Mutational analysis of a nanobody against a bacterial pyridoxamine 5'-phosphate oxidase domain protein

The target is a bacterial pyridoxamine 5'-phosphate oxidase N-terminal domain-containing protein.

Target sequence: MTLDPQVDHRLRTEQNLWLATVRPNGTPHLVAIWFVWVAEKIYLCTGGDSVKVRNLTQNPQVSLALEDGTRPIVIEGLARPIDHPPAAVVDEFQRKYAWNIAGDDTYTQVIEIEPKRIRA

Starting nanobody, numbered sequentially along the chain: QVQLQESGGGLEQAGDSLRLSCAASGLTSSIYDMGWFRQAPGKEREFVAYIFWSDGITYYTNSVKGRFTISRDNAKNTVYLQMNSLKPEDTAVYYCARGNSPGFSFYEEDYKYWGQGTQVTVSS

Predicted complex (target, then binder):
Amino acid sequence: MTLDPQVDHRLRTEQNLWLATVRPNGTPHLVAIWFVWVAEKIYLCTGGDSVKVRNLTQNPQVSLALEDGTRPIVIEGLARPIDHPPAAVVDEFQRKYAWNIAGDDTYTQVIEIEPKRIRA
Amino acid sequence: QVQLQESGGGLEQAGDSLRLSCAASGLTSSIYDMGWFRQAPGKEREFVAYIFWSDGITYYTNSVKGRFTISRDNAKNTVYLQMNSLKPEDTAVYYCARGNSPGFSFYEEDYKYWGQGTQVTVSS
Repeated sequence: MTLDPQVDHRLRTEQNLWLATVRPNGTPHLVAIWFVWVAEKIYLCTGGDSVKVRNLTQNPQVSLALEDGTRPIVIEGLARPIDHPPAAVVDEFQRKYAWNIAGDDTYTQVIEIEPKRIRA
Repeated sequence: QVQLQESGGGLEQAGDSLRLSCAASGLTSSIYDMGWFRQAPGKEREFVAYIFWSDGITYYTNSVKGRFTISRDNAKNTVYLQMNSLKPEDTAVYYCARGNSPGFSFYEEDYKYWGQGTQVTVSS
């Protein structure tokens, strides 16, 4: 699938997305979160004991949307916790948010999301 | 360890103003999205206000919009809640909270760090 350069640009530059995960009882959970777009994957950094990590560990199916509903970008994908983010991911969090995720003792869990479908 | 300390609560009359402070310590990151919740007697804790650290965008529960203002002082790691035009229904223990990730949530379950709370009482 060839990604539209404008979609790639927005994923690199926009600050927040909404993340939908499914709770163990099947109810939805929807939160805004920071993200980076690296090598055609979405990465998040969050607390390892957070609700979103618990949800995606039991059900890896996630939906993501950027904030502007008049210019929608919606991503359906599979999420998984990873222990060792690529250096490019660490660098991108530093560039985008001035945030060194490798040195953070509070938000220690990186989530990798592989897009299965991007609708724009 | 992250610790949050609220201050500034008290007894006020309806229509008065009050400013709450929440000082954060033990932070290992410069990213400190913070929110305020409140709990009235016999009720569940409810969301009040939230501020993004990066751009200062704010969210408010509907009952406080136009009356309450959340703000921050990054140099002091402190978040404020300015409460104007107080009503008796604003009577509650007010808690500051920090999420388990950078980002906004209405759900108290998404907040890992909580202060001890400060009592605000508004008489008619």

All structures and binding effects described here are computed, not measured.

The first mutant changes D to N at position 55, G to K at 103 and K to D at 112, and its predicted effect on binding is strongly unfavorable. In the starting design, the initial reference, binder D55 in CDR2 has no stable target contact. In CDR3, G103 grazes target A32 and I33, and K112 forms a salt bridge with target D49. The mutant cannot be placed reliably, but putting an acid opposite D49 is a plausible liability.

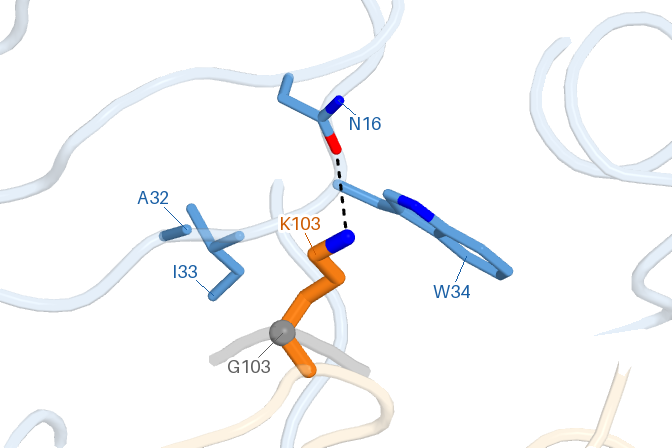
G to K at position 103 near target N16, A32, I33 and W34, with the old side chain gray, the new one orange and target residues blue. Each close-up shows one of several predicted models, with close polar atoms joined by dashes; the discussion ignores those that don't recur across predictions.

Combining D to N at position 55, G to N at 99 and G to K at 103 is predicted to be a wash. Binder N55 stays off the target, and N99 in CDR3 keeps the backbone hydrogen bond to target Y107. K103 hydrogen-bonds to target N16 and lies against A32, I33 and W34. Losses elsewhere, including the bond from binder T28 to target T106, may offset these gains. The reference is unchanged.

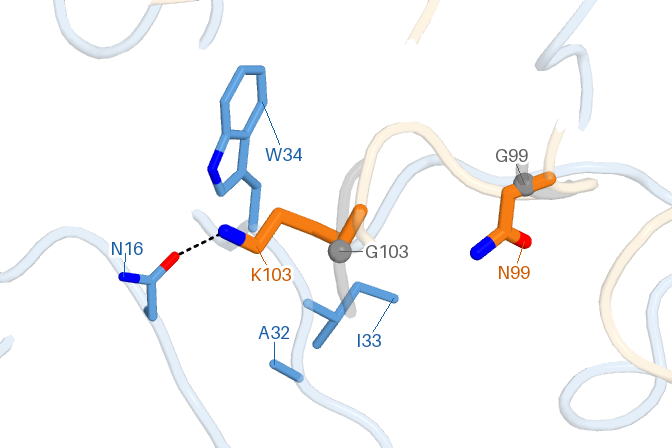
G to K at position 103 and G to N at 99, with target N16, A32, I33 and W34.

If G to K at position 103 is made alone, the binder is predicted to bind worse. No dependable pose emerges. Glycine allows backbone shapes that lysine disfavors, so CDR3 may pay a conformational cost, although the previous combination tolerates the mutation.

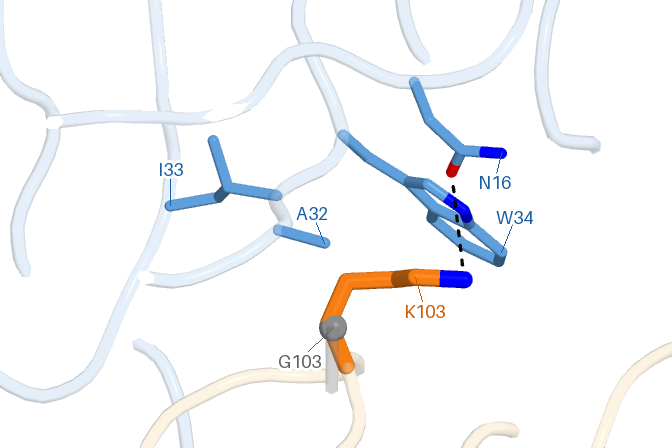
G to K at position 103, with target N16, A32, I33 and W34.

With I to V at position 31, N to K at 100 and K to D at 112, the binder's hold is expected to loosen. Binder V31 in CDR1 retains packing against target W34 and W99 and adds target Y107. K100 in CDR3 keeps the contacts with target G47 and S50, but loses the hydrogen bonds to T46 and D49 and brings positive charge near target R54. D112 gives up the salt bridge. Weaker engagement of target D49 probably contributes.

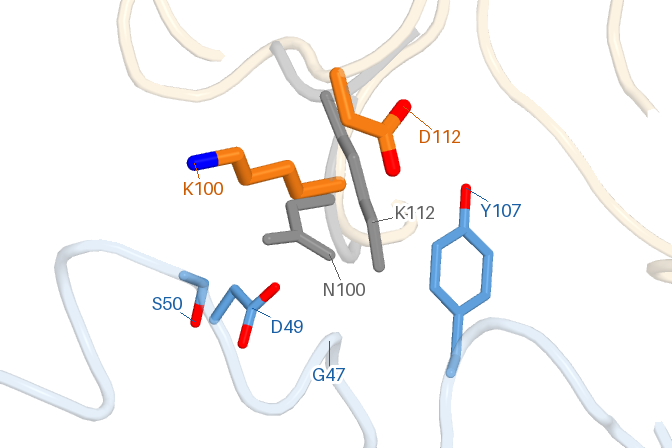
N to K at position 100 and K to D at 112, with target G47, D49, S50 and Y107.

The next mutant changes F to S at position 52, P to Y at 102 and E to K at 109, and the predicted hold is much looser. In the reference, binder F52 rests against target N16, P102 sits among target W34, W99 and Y107, and E109 pairs with target R23 while touching V51. The mutant has no reliable pose. Crowding of the aromatic cluster and charge reversal beside R23 are both possible causes.

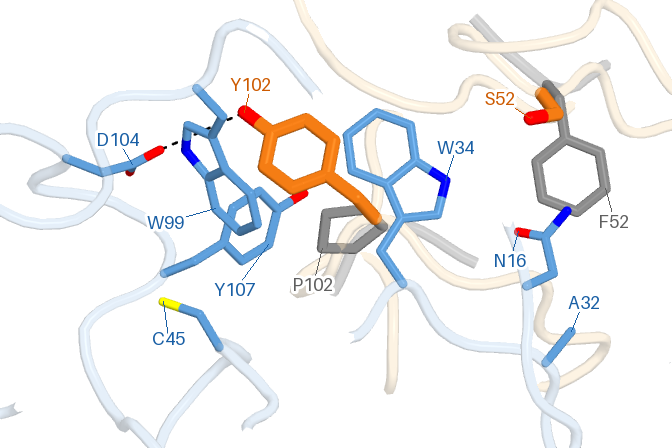
P to Y at position 102 and F to S at 52, with target residues including N16, W34, W99 and Y107.

In the mutant with I to V at position 31 and G to N at 99, predicted recognition of the target improves. The smaller binder V31 again adds target Y107 to its packing against W34 and W99, suggesting a better fit, while N99 preserves the backbone bond to target Y107. Binder S101 gains a hydrogen bond to target T46, although the T28 bond and the F52 contact disappear. Neither mutation can be credited alone, and this mutant becomes the reference.

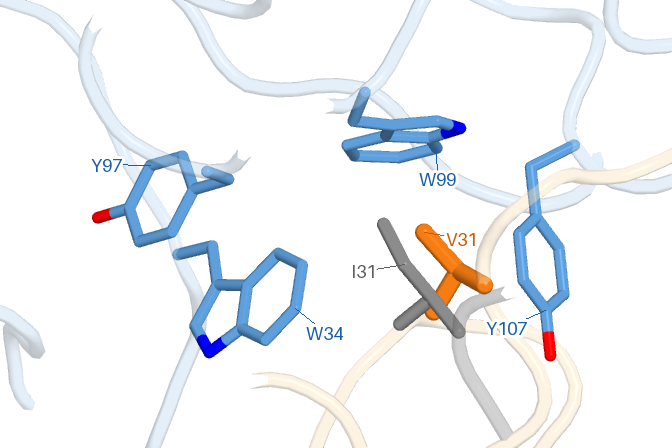
I to V at position 31, with target W34, Y97, W99 and Y107.

Changing N to H at position 99 and Y to Q at 107 has a strongly unfavorable predicted effect. Binder H99 keeps the backbone bond. Binder Q107 in CDR3 trades the tyrosine's packing against target H29 and V31 for a hydrogen bond to R23, and binder S101 loses its bond to target T46. The share due to each mutation is unresolved.

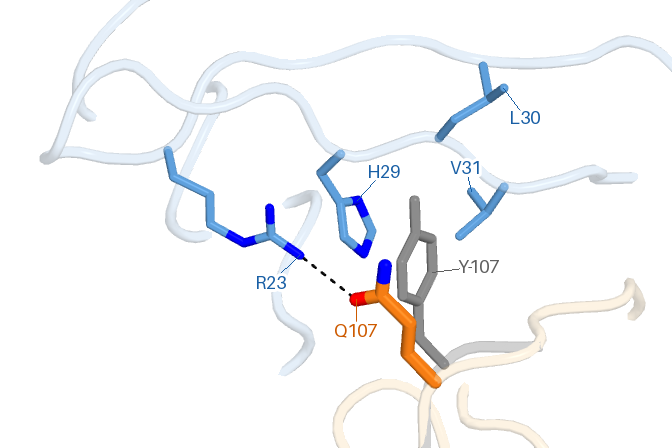
Y to Q at position 107, with target R23, H29, L30 and V31.

The pair S to Y at position 29 and K to N at 112 is a predicted setback. Binder S29 in CDR1 hydrogen-bonds to target D104, whereas the bulkier tyrosine only brushes target G103 and D104. Neutral N112 loses hold of target D49. Binder S30 picks up bonds to target D104 and T106, apparently without making up the difference.

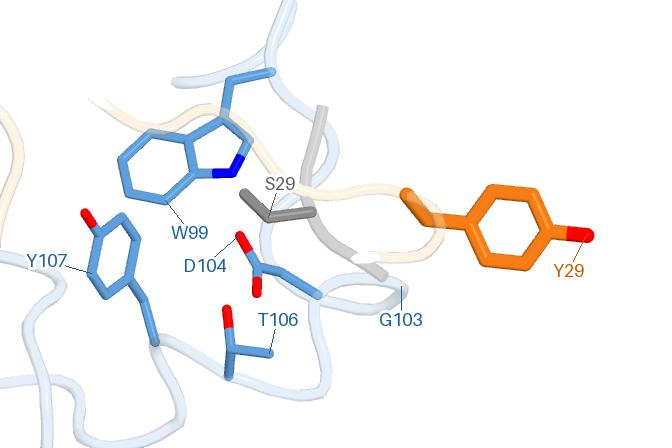
S to Y at position 29, with target W99, G103, D104, T106 and Y107.

If N to Y at position 100 and K to D at 112 are made, the binder is predicted to bind far worse. No trustworthy pose is found. The mutations replace the side chains that engage target D49, and tyrosine may be too large for the polar site around target T46, G47 and S50.

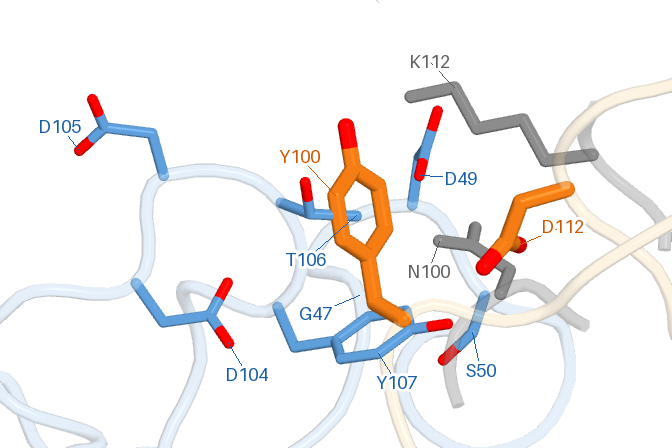
N to Y at position 100 and K to D at 112, overlaid on the reference pose, with target residues including G47, D49 and S50.

With F to I at position 52, the binder's hold is expected to tighten. Neither side chain has a stable target contact in this background, so contacts do not explain the gain. An indirect effect on loop shape is possible. This mutant becomes the reference.

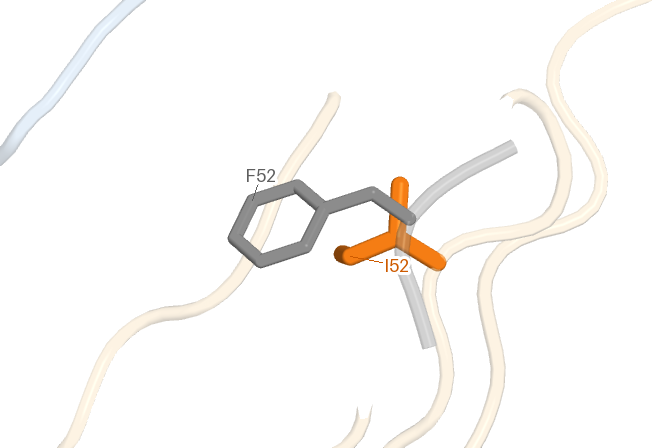
F to I at position 52, with no target residue close enough to show.

When G to K at position 103 is applied to this reference, the predicted hold is looser. The glycine has no lasting contact, while the lysine lies against target A32, I33 and W34. The added contact does not help, which is consistent with a cost to the loop.

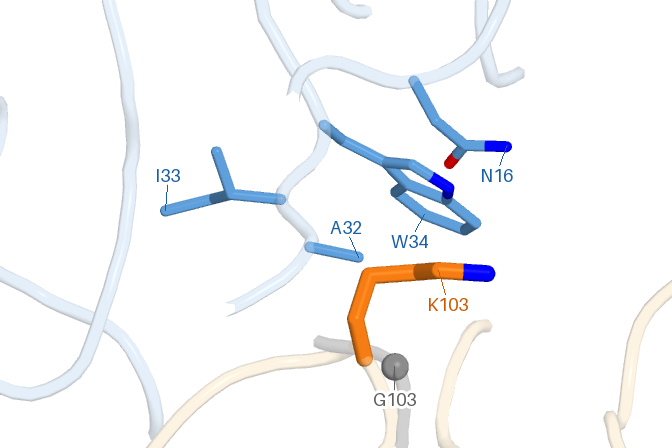
G to K at position 103, with target N16, A32, I33 and W34.

In the mutant with N to G at position 99 and N to K at 100, predicted recognition is far poorer than in the reference. Backbone bonds to target T46, G47 and Y107 survive, but binder K100 lacks the asparagine's hydrogen bond to target D49, and binder S101 loses its bond to T46. Lysine forms no salt bridge with D49, which suggests that geometry matters more than charge at position 100.

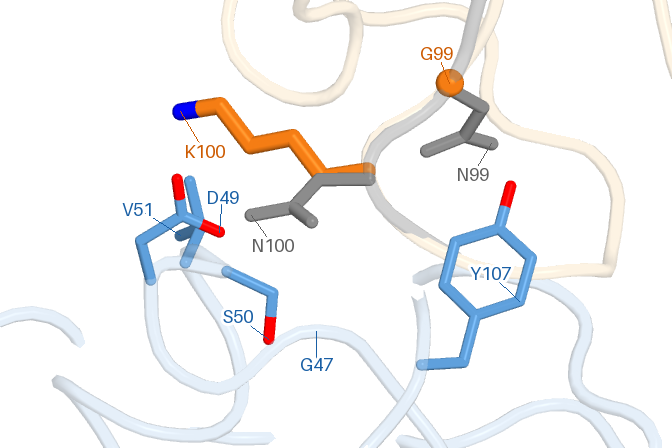
N to K at position 100 and N to G at 99, with target G47, D49, S50, V51 and Y107.

Changing S to R at position 54, S to W at 101 and Y to P at 107 has a roughly neutral predicted effect. Binder R54 in CDR2 turns a slight contact with target W34 into packing. W101 exchanges the serine's hydrogen bonds to target T46 and K52 for packing against target V31, I33, T46 and K52 and a bond to the A32 backbone. Binder P107 leaves target H29 and V31. Gains and losses may cancel, and the reference stands.

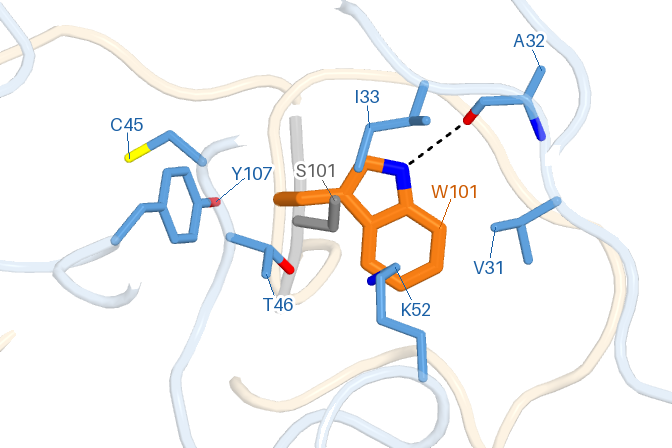
S to W at position 101, with target residues including V31, A32, I33, T46 and K52.

D to N at position 55 alone is a predicted setback. Neither residue holds a contact with the target, so the interface offers no direct explanation, though the mutation does remove a negative charge.

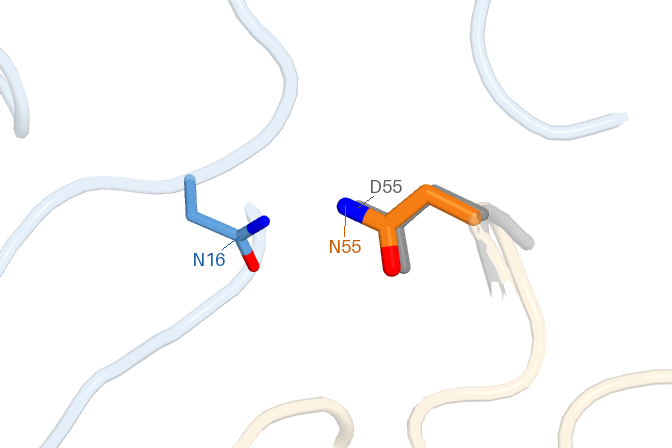
D to N at position 55, with the reference binder overlaid on the new pose, near target N16.

If I to N at position 52, W to L at 53 and N to Q at 100 are made, the binder is predicted to bind worse. Binder N52 only skims target W34, and position 53 remains out of contact. Q100 keeps the backbone bonds but hydrogen-bonds to the target S50 backbone in place of D49, perhaps because it is longer. Binder V31 also loses contact with target Y107.

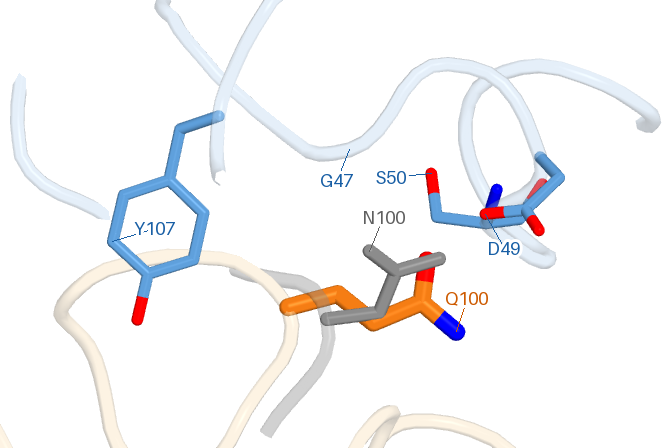
N to Q at position 100, with target G47, D49, S50 and Y107.

With Y to N at position 32, I to N at 57 and Y to L at 107, the hold is expected to tighten. Binder positions 32 in CDR1 and 57 in CDR2 have no stable target contact before or after. Binder L107 only grazes target R23 and H29, where tyrosine lies firmly against H29 and V31. Contacts do not account for the gain, but the tyrosine appears dispensable. This mutant becomes the reference.

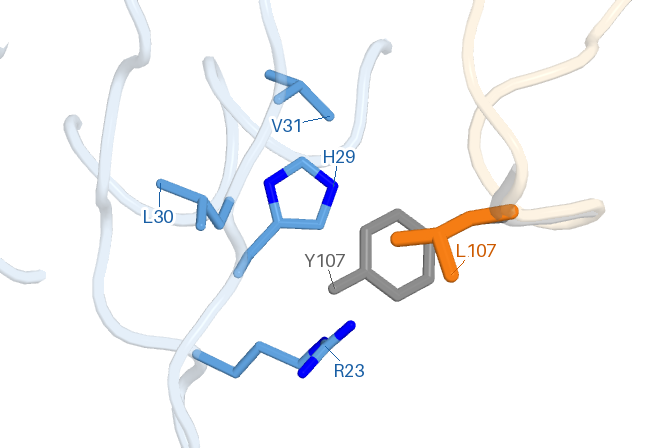
Y to L at position 107, with target R23, H29, L30 and V31.

When G to K at position 103 is made in this background, the predicted hold is much looser. Unlike the glycine, the lysine hydrogen-bonds to target N16 and contacts A32, I33 and W34. These contacts do not explain the decline, and loop strain remains a possibility.

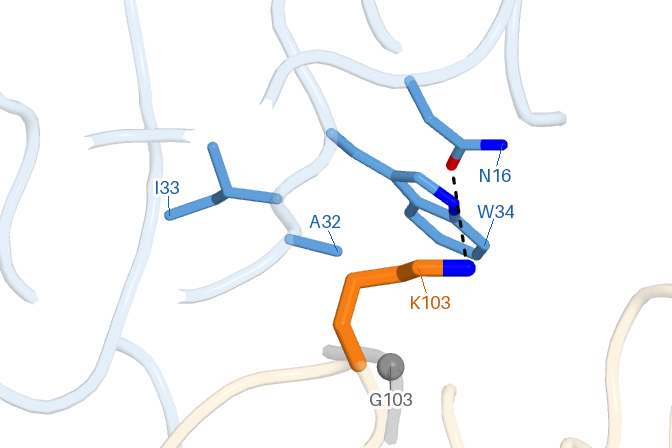
G to K at position 103, with target N16, A32, I33 and W34.

The best design carries I to V at position 31, Y to N at 32, F to I at 52, I to N at 57, G to N at 99 and Y to L at 107. Its interface is modelled with confidence, and it is predicted to bind far better than the start.

Final sequence: QVQLQESGGGLEQAGDSLRLSCAASGLTSSVNDMGWFRQAPGKEREFVAYIIWSDGNTYYTNSVKGRFTISRDNAKNTVYLQMNSLKPEDTAVYYCARNNSPGFSFLEEDYKYWGQGTQVTVSS

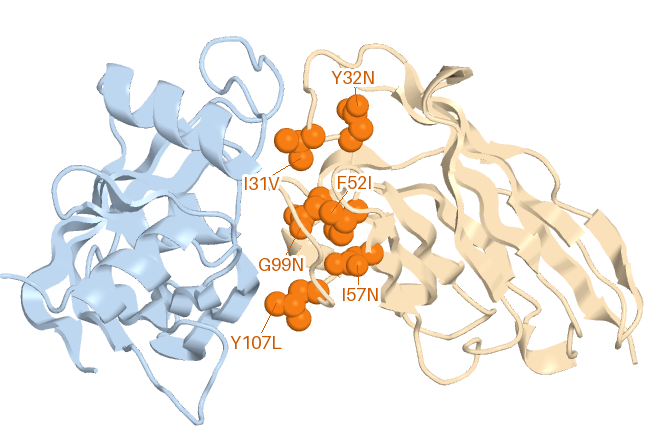
The final complex, with the target pale blue, the binder pale orange and side chains that differ from the start as orange spheres.

The predictions favor a binder led by CDR3 and supported by CDR1. Compact nonpolar side chains, binder V31 and P102, suit the cluster of target W34, W99 and Y107, and binder R98 and the N99 backbone hydrogen-bond to that tyrosine. Target D49 is best served by asparagine at binder position 100 and lysine at 112. Every mutant replacing either fares worse, though each carries other mutations too. Small polar side chains, binder S29 and S101, reach target D104 and target T46 and K52, respectively, although tryptophan at 101 is tolerated in one combination. The acids at binder positions 109 and 110 complement target R23 and H29.

Away from the main contacts, the predictions favor isoleucine over phenylalanine at binder position 52, aspartate over asparagine at 55 and glycine over lysine at 103. They argue against reversing charges opposite target D49 or R23, lengthening the side chain at binder position 100, or accepting a mutation merely because it adds contacts.